The target is the multidrug transporter activation protein from Solibacillus.

Target sequence: MYSIGEFSKKTGITIRTLRYYGEKGLLKPARISEGGQRYYNDANIITVQKIVTFKYLDYSLEEIKELLKKDDSLLQSLEHQKLQLLKKKKQLEQMLATIDTAIHIHQGNIAVDSTTLLLVIHSLLTEDAQKDYLRQYISEPLIERIYNFLDINFIEINRRYIESLHEIKQAYQAPPEDTMLKELIERLFSIIPQELTKSIAQEFEKHATVDFDNWLFAIPLTSEEENWLLEQAARLNILEEVIT

Starting nanobody, numbered sequentially along the chain: EVQLVESGGGLVQPGGSLRLSCAASGRTSDIGFMAWFRQAPGQEREFVAGIRGKGGLPLYADSVRGRFTNSRDNSKNTLYLQMNSLRAEDTAVYYCAASNSDGLLALLIFIKLLYWGQGTLVTVSS

The predicted pose of the binder on its target:
Amino acid sequence: MYSIGEFSKKTGITIRTLRYYGEKGLLKPARISEGGQRYYNDANIITVQKIVTFKYLDYSLEEIKELLKKDDSLLQSLEHQKLQLLKKKKQLEQMLATIDTAIHIHQGNIAVDSTTLLLVIHSLLTEDAQKDYLRQYISEPLIERIYNFLDINFIEINRRYIESLHEIKQAYQAPPEDTMLKELIERLFSIIPQELTKSIAQEFEKHATVDFDNWLFAIPLTSEEENWLLEQAARLNILEEVIT
Amino acid sequence: EVQLVESGGGLVQPGGSLRLSCAASGRTSDIGFMAWFRQAPGQEREFVAGIRGKGGLPLYADSVRGRFTNSRDNSKNTLYLQMNSLRAEDTAVYYCAASNSDGLLALLIFIKLLYWGQGTLVTVSS
């Protein structure tokens, strides 16, 4: 039997943390005296070792509490946690690549618009919601093709997107001649390969209406910039498509 | 399966007016962006005016701004072009075009003008 002070020294866990674990139901003392003093045993050492291990594996306190109750669920919980950690790892790698791209572009004397950067990060965080929304229009195999392409080419796609939007915003302020403006707009369109855009268009044609103007797919342009860009694309015959 | 039929073309003197209509039929619920294009003999087809179904301001080519007024009646799925102060250079076949989307990203990258009418001839001559 250890007092809370002795147990703190033995485990390296602060007295404050041991009390907090008791309050949360993670660690029950082996005995509480009539004076309210807490005493711990060797089984409590094992429980603390489990708590520390699960915290290192990024479990929540509520998840740890459930894991301490159930011996038979550990393998399934570890498999699930591995998948959650792999998803977080992918998101962090994409965030780092986005930041590196913005740093590289900025060092090339192109200022990166903070709104554009925030929208790229937002898109990464909402990927599951985007896929759920697209399922009303697009088959699951095509969604997988789109997002696999985006994953594989993530750095190049984001660089081209950020650079193209920067150039478009500059063109809004000081429009170049029509030949250069058409080239700028067509570069934005070419970020996604034509074979994918054709497949997407074929799926979208099956629907009476396709609503793609929502917060999940927002473009970092003001309403004035959007109207101007659409007008230029129409005037330059970029929106034209022959259907027989 | 959207079909577009233009009407209202004809012969008019310089300075005159015409009103073009484009009636949409078939699967017409919530037609997105609609537009007018024109093509003079020996020239490439050019944008004249456009309008989104869900708000937004009408869009115009510079050559017609202030003279033409683009509007739509979503209850009738009909696009209108009021052409005033007509000039000889406005002589062309006028085409109606439509998309099933209003979204800028969808219009620019994935969904283009999918449906085209047969055209209506406008001749401006003294």

The structures and changes in binding described here are all predicted by computation, and none is measured.

The first mutant combines Phe33Leu in the binder's CDR1 with Leu105Tyr in CDR3. In the starting design, our initial parent, Phe33 rests on target Leu230, and Leu105 lies against target Phe212 and Ile219. Predicted affinity falls sharply. Leu33 finds no lasting contact, Tyr105 meets target Phe212 and Phe217, and the nanobody shifts, breaking its Arg45 salt bridge to target Glu240. Either the smaller side chain at 33 or the larger one at 105 could be responsible.

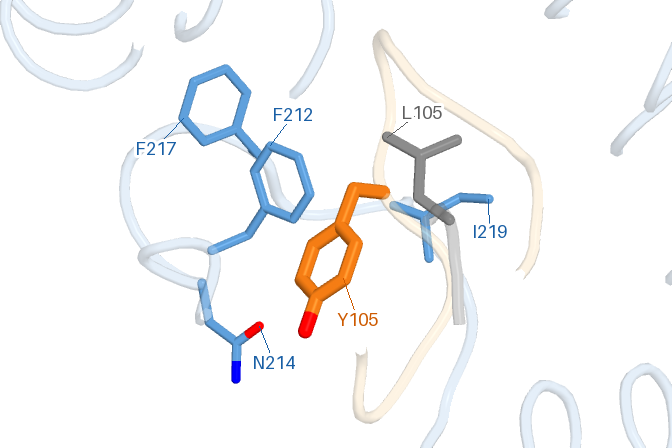
Leu105Tyr near target Phe212, Phe217 and Ile219, with the old side chain gray, the new one orange and target residues blue. These views use one predicted model apiece and draw its polar contacts as dashes; the text follows the consensus of the predictions, so the two can differ.

Next, Phe33Glu is paired with Asn100Asp in CDR3. Phe33 covers target Leu230, while Asn100 hydrogen-bonds to the backbone of target Phe204, His207 and Val210. Predicted binding is much weaker, and no reliable binding arrangement emerges. Glutamate is a poor partner for leucine, and aspartate cannot donate side-chain hydrogen bonds as asparagine does. Both are plausible costs, but this mutant cannot separate them.

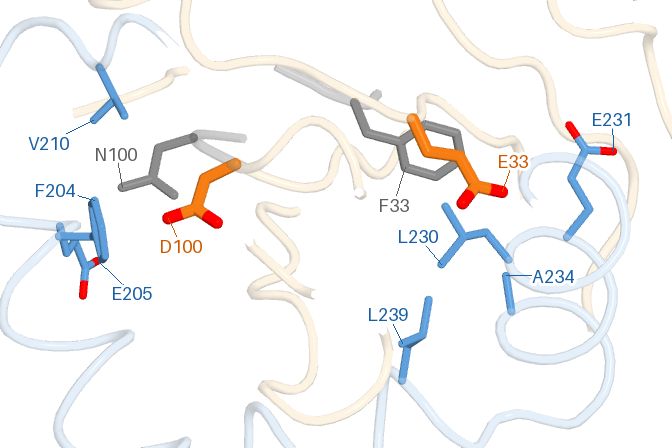
Asn100Asp and Phe33Glu, shown with target Phe204, Val210, Leu230 and Glu231.

Asn100Ser and Leu114Asn change two CDR3 residues: the asparagine bonded to the target backbone, and a leucine resting on target Glu205. Predicted affinity rises, and this mutant becomes the parent. Ser100 only grazes target Thr209 and Val210, and Asn114 just brushes Glu205. These lighter contacts do not explain the gain, though a polar residue may be more comfortable than leucine beside a glutamate.

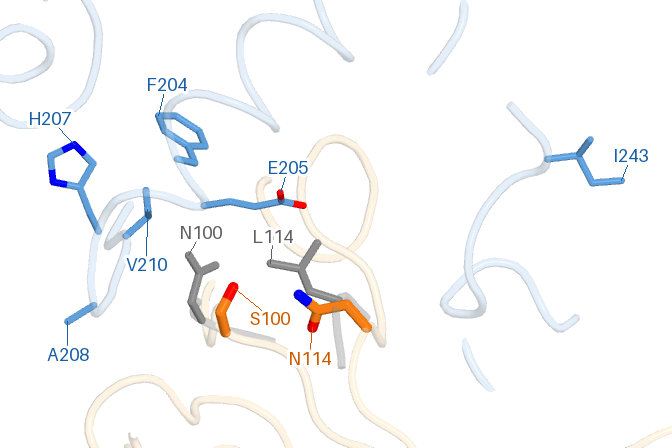
Asn100Ser and Leu114Asn beside target Phe204, Glu205, His207 and Val210.

Ser100Asn restores the original residue where the binder's serine skims target Thr209 and Val210, leaving Asn114 in place. Predicted affinity is lower. The asparagine does not recover its earlier hydrogen bonds, and binder Ile109 and Trp116 lose touch with target Thr197 and Glu240, respectively. Serine is therefore preferred in this background, perhaps because it is easier to fit beside the target loop.

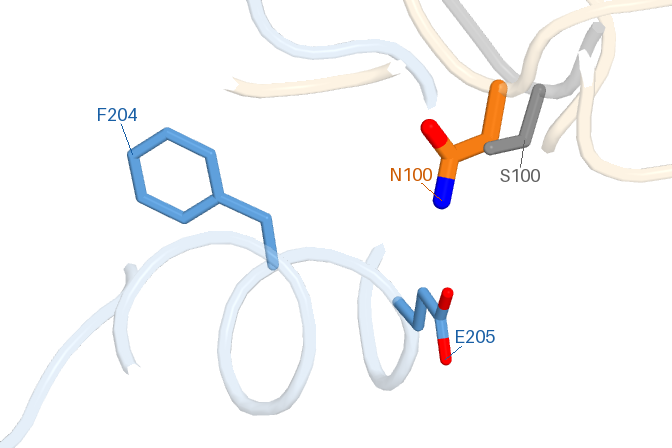
Ser100Asn with target Phe204 and Glu205.

Leu105Tyr is now made alone, replacing a CDR3 leucine that leans on target Ile219. The result is a steep decrease in predicted affinity. The mutant has no dependable placement on the target, so there are no new contacts to interpret. The loop, as it stands in this parent, may be unable to accommodate the larger ring.

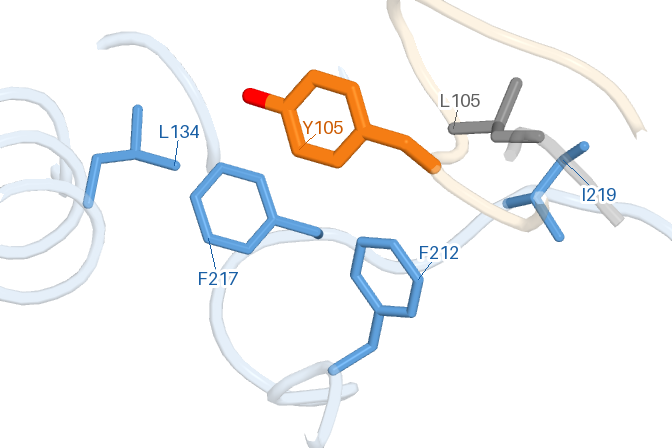
Leu105Tyr among target Phe212, Phe217 and Ile219.

Phe33Leu returns alongside Ile109Met in CDR3. In the parent, Phe33 touches target Leu230 and Leu239, and Ile109 touches target Phe189 and Thr197. Predicted binding is far weaker, and the complex cannot be modelled with confidence. Both substitutions stay hydrophobic, so shape may be the issue: one removes a broad ring, and the other trades a branched side chain for a flexible one. Phe33 has now been replaced in several heavy losses, though never on its own.

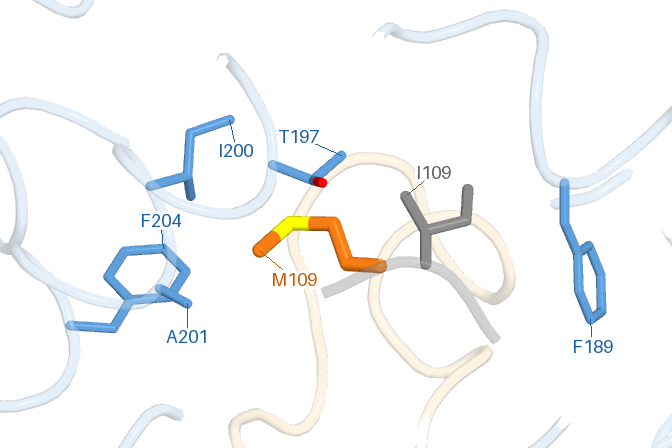
Ile109Met near target Phe189, Thr197, Ile200 and Phe204.

Ser101Asp puts a negative charge on a CDR3 residue in light contact with target Val210. Predicted affinity drops a long way. Asp101 still grazes the valine, but the binder moves, losing the salt bridge from its Lys54 to target Asp211 and the backbone hydrogen bond from its Tyr60 to target Glu231. A carboxylate probably sits badly beside a hydrophobic valine and the acidic Asp211.

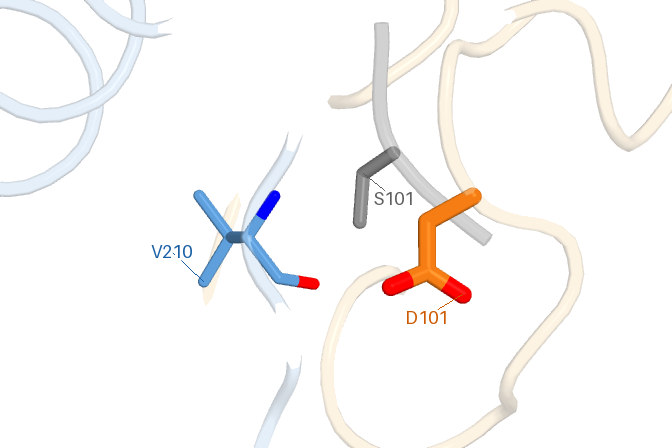
Ser101Asp next to target Val210.

Gly103Asn adds a side chain at a CDR3 position that has no consistent contact with the target. Predicted binding is stronger, making this the new parent. Asn103 settles against target Phe212. Nearby, binder Ser101 hydrogen-bonds to the backbone of target Val210, and binder Ile111 regains contact with that valine. Replacing a flexible glycine may steady the loop as well as supply more surface.

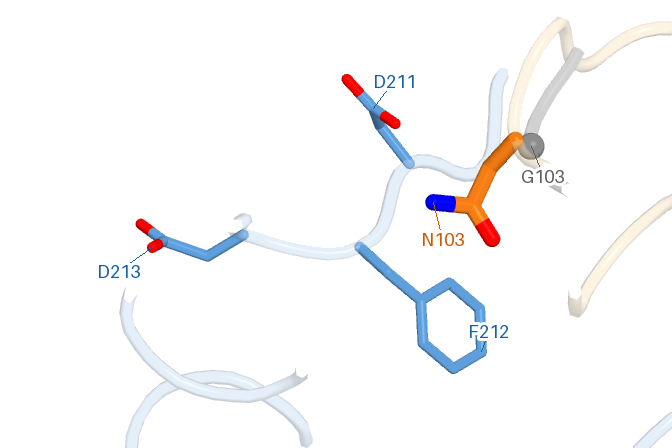
Gly103Asn alongside target Asp211, Phe212 and Asp213.

In CDR2, Leu59Asn replaces a leucine lying across target Leu230 and Glu231. Predicted affinity decreases. Asn59 keeps the contact with Glu231 but not with Leu230, and the hydrogen bond from binder Ser101 disappears, although some contacts form elsewhere. A polar amide is about the size of leucine, but it probably cannot replace the hydrophobic contact with this target helix.

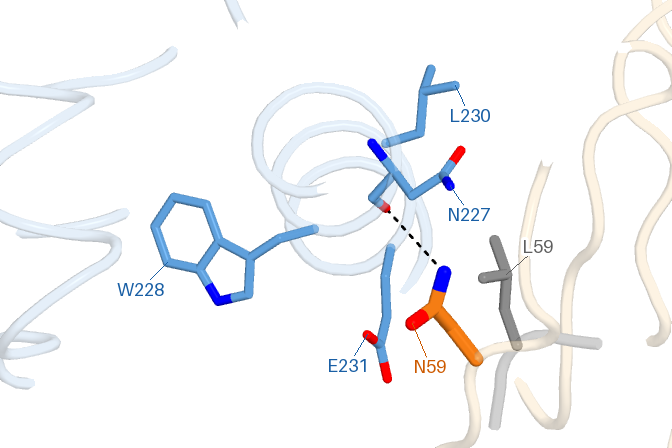
Leu59Asn beside target Asn227, Leu230 and Glu231.

The next mutant carries Asp30Ser in CDR1 and Ile109Tyr in CDR3. Asp30 sits against target Ala208 and Thr209, and Ile109 against target Phe189. Predicted affinity is essentially unchanged, so the parent stays. Both new residues keep those contacts and add hydrogen bonds to the target backbone, Ser30 at Ala208 and Tyr109 at Leu188. The tyrosine also reaches target Ile192. The new bonds may only repay the cost of taking polar groups out of water, or the two substitutions may offset each other.

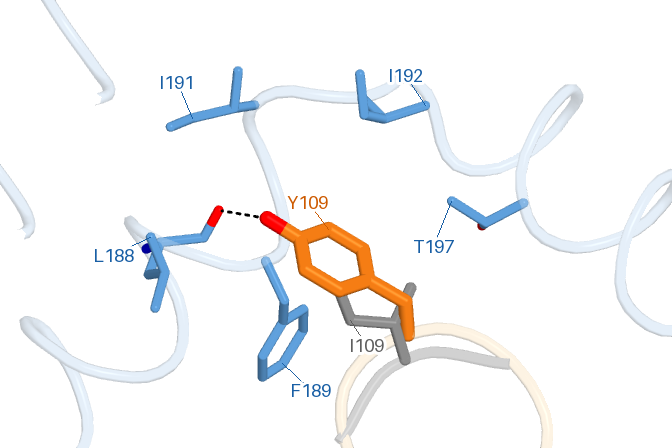
Ile109Tyr with target Leu188, Phe189 and Ile192.

Leu105Tyr is made in the current parent, where the CDR3 leucine touches target Phe212 and Ile219. This time predicted affinity is higher, and the tyrosine is carried forward. Its ring nestles against target Tyr161, Leu188 and Ile219, and it forms a hydrogen bond with Tyr161. Binder Ser100 also gains a backbone hydrogen bond to target Val210. The only sequence difference from the earlier Leu105Tyr single mutant is Asn103, which may shape the loop so that the ring can reach this pocket.

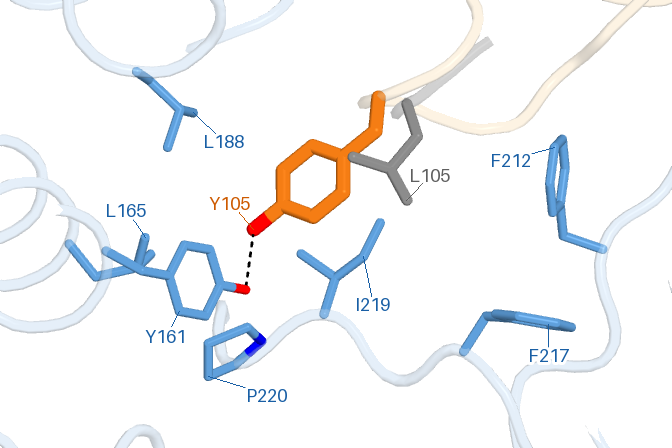
Leu105Tyr among target Tyr161, Leu188, Phe212 and Ile219.

Lys112Gly removes a CDR3 side chain that rests on target Leu239. Predicted binding stays about the same, and the parent keeps its lysine. Gly112 makes only glancing contact with target Leu239 and Val242, while binder Ala106 picks up target Phe212 and binder Tyr115 bonds to the backbone of target Ala208. The lysine may contribute little, or those gains may make up for it.

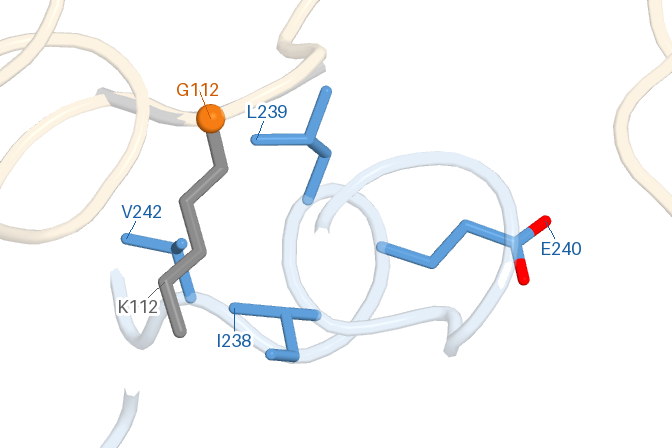
Lys112Gly near target Leu239, Glu240 and Val242.

Leu59Val in CDR2 comes with Leu113Phe in CDR3. Leu59 spans target Asn227, Leu230 and Glu231, while Leu113 holds target Leu239 through both its side chain and a backbone hydrogen bond. Predicted affinity is much lower. Val59 reaches only Glu231, Phe113 has no stable partner, and binder Ser100 and Ser101 lose their bonds to target Val210. Valine may be too short and phenylalanine too bulky, though their shares of the loss are unknown. Like asparagine before it, valine at 59 gives up target Leu230.

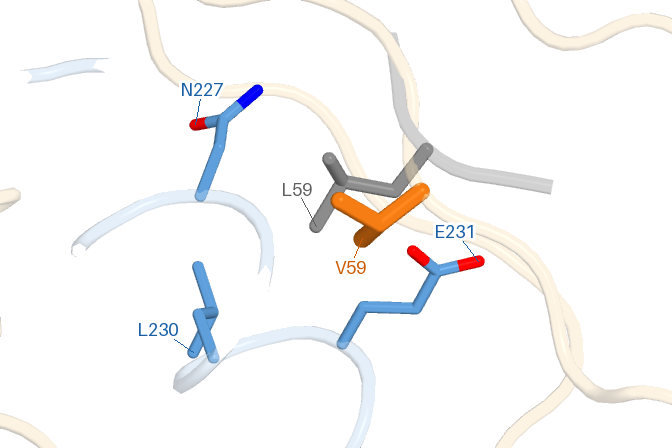
Leu59Val with target Asn227, Leu230 and Glu231.

Asp30Gly in CDR1 is combined with Leu104Gln in CDR3. Asp30 only brushes target Thr209, whereas Leu104 fits against target Ile219, Glu226 and Leu230. Predicted affinity falls steeply. Gly30 loses contact, Gln104 merely skims target Phe212 and Glu226, and the binder shifts, again breaking the serine bonds to target Val210. A polar amide in a largely hydrophobic site is the likelier cause, but added flexibility at position 30 cannot be excluded.

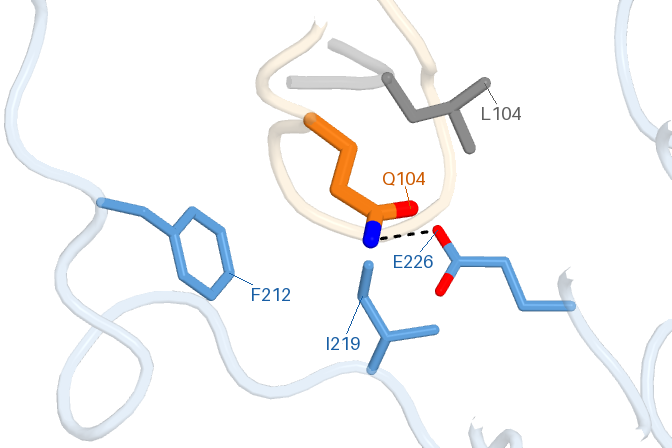
Leu104Gln near target Phe212, Ile219 and Glu226, with the old binder laid onto the new pose.

The best design carries Asn100Ser, Gly103Asn, Leu105Tyr and Leu114Asn. Its interface is confidently modelled, and its predicted binding is far stronger than that of the starting nanobody.

Final sequence: EVQLVESGGGLVQPGGSLRLSCAASGRTSDIGFMAWFRQAPGQEREFVAGIRGKGGLPLYADSVRGRFTNSRDNSKNTLYLQMNSLRAEDTAVYYCAASSSDNLYALLIFIKLNYWGQGTLVTVSS

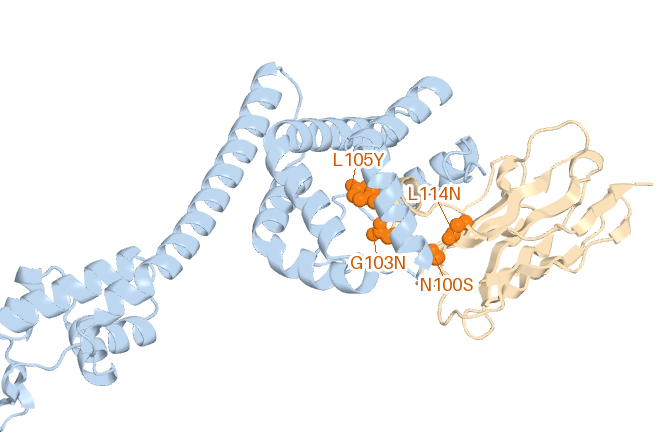
The final complex, with the target pale blue, the binder pale orange and the side chains that differ from the start shown as orange spheres.

Against this target, the predictions favor a CDR3 rich in hydrophobic side chains. Binder Leu104 lies on target Ile219 and Leu230, Leu108 and Ile109 on target Phe189, and Phe110 and Ile111 on target Phe204, though not all of these were varied. Tyrosine at 105 is favored for the pocket at target Tyr161 and Leu188, but only in the background containing Asn103. Beside target Val210, small neutral serines at 100 and 101 suit the hydrogen bonding to the target backbone.

The predictions also support keeping binder Phe33 and Leu59 on target Leu230, and Leu113 on target Leu239, although among these only position 59 was changed alone. Around this core, binder Arg52, Lys54 and Arg65 form salt bridges with target Glu226, Asp211 and Glu231, respectively. Positions 30, 109 and 112 show some tolerance. The changes to avoid are a negative charge near target Val210 and shorter or polar replacements for the residues covering target Leu230, which repeatedly accompany weaker predicted binding.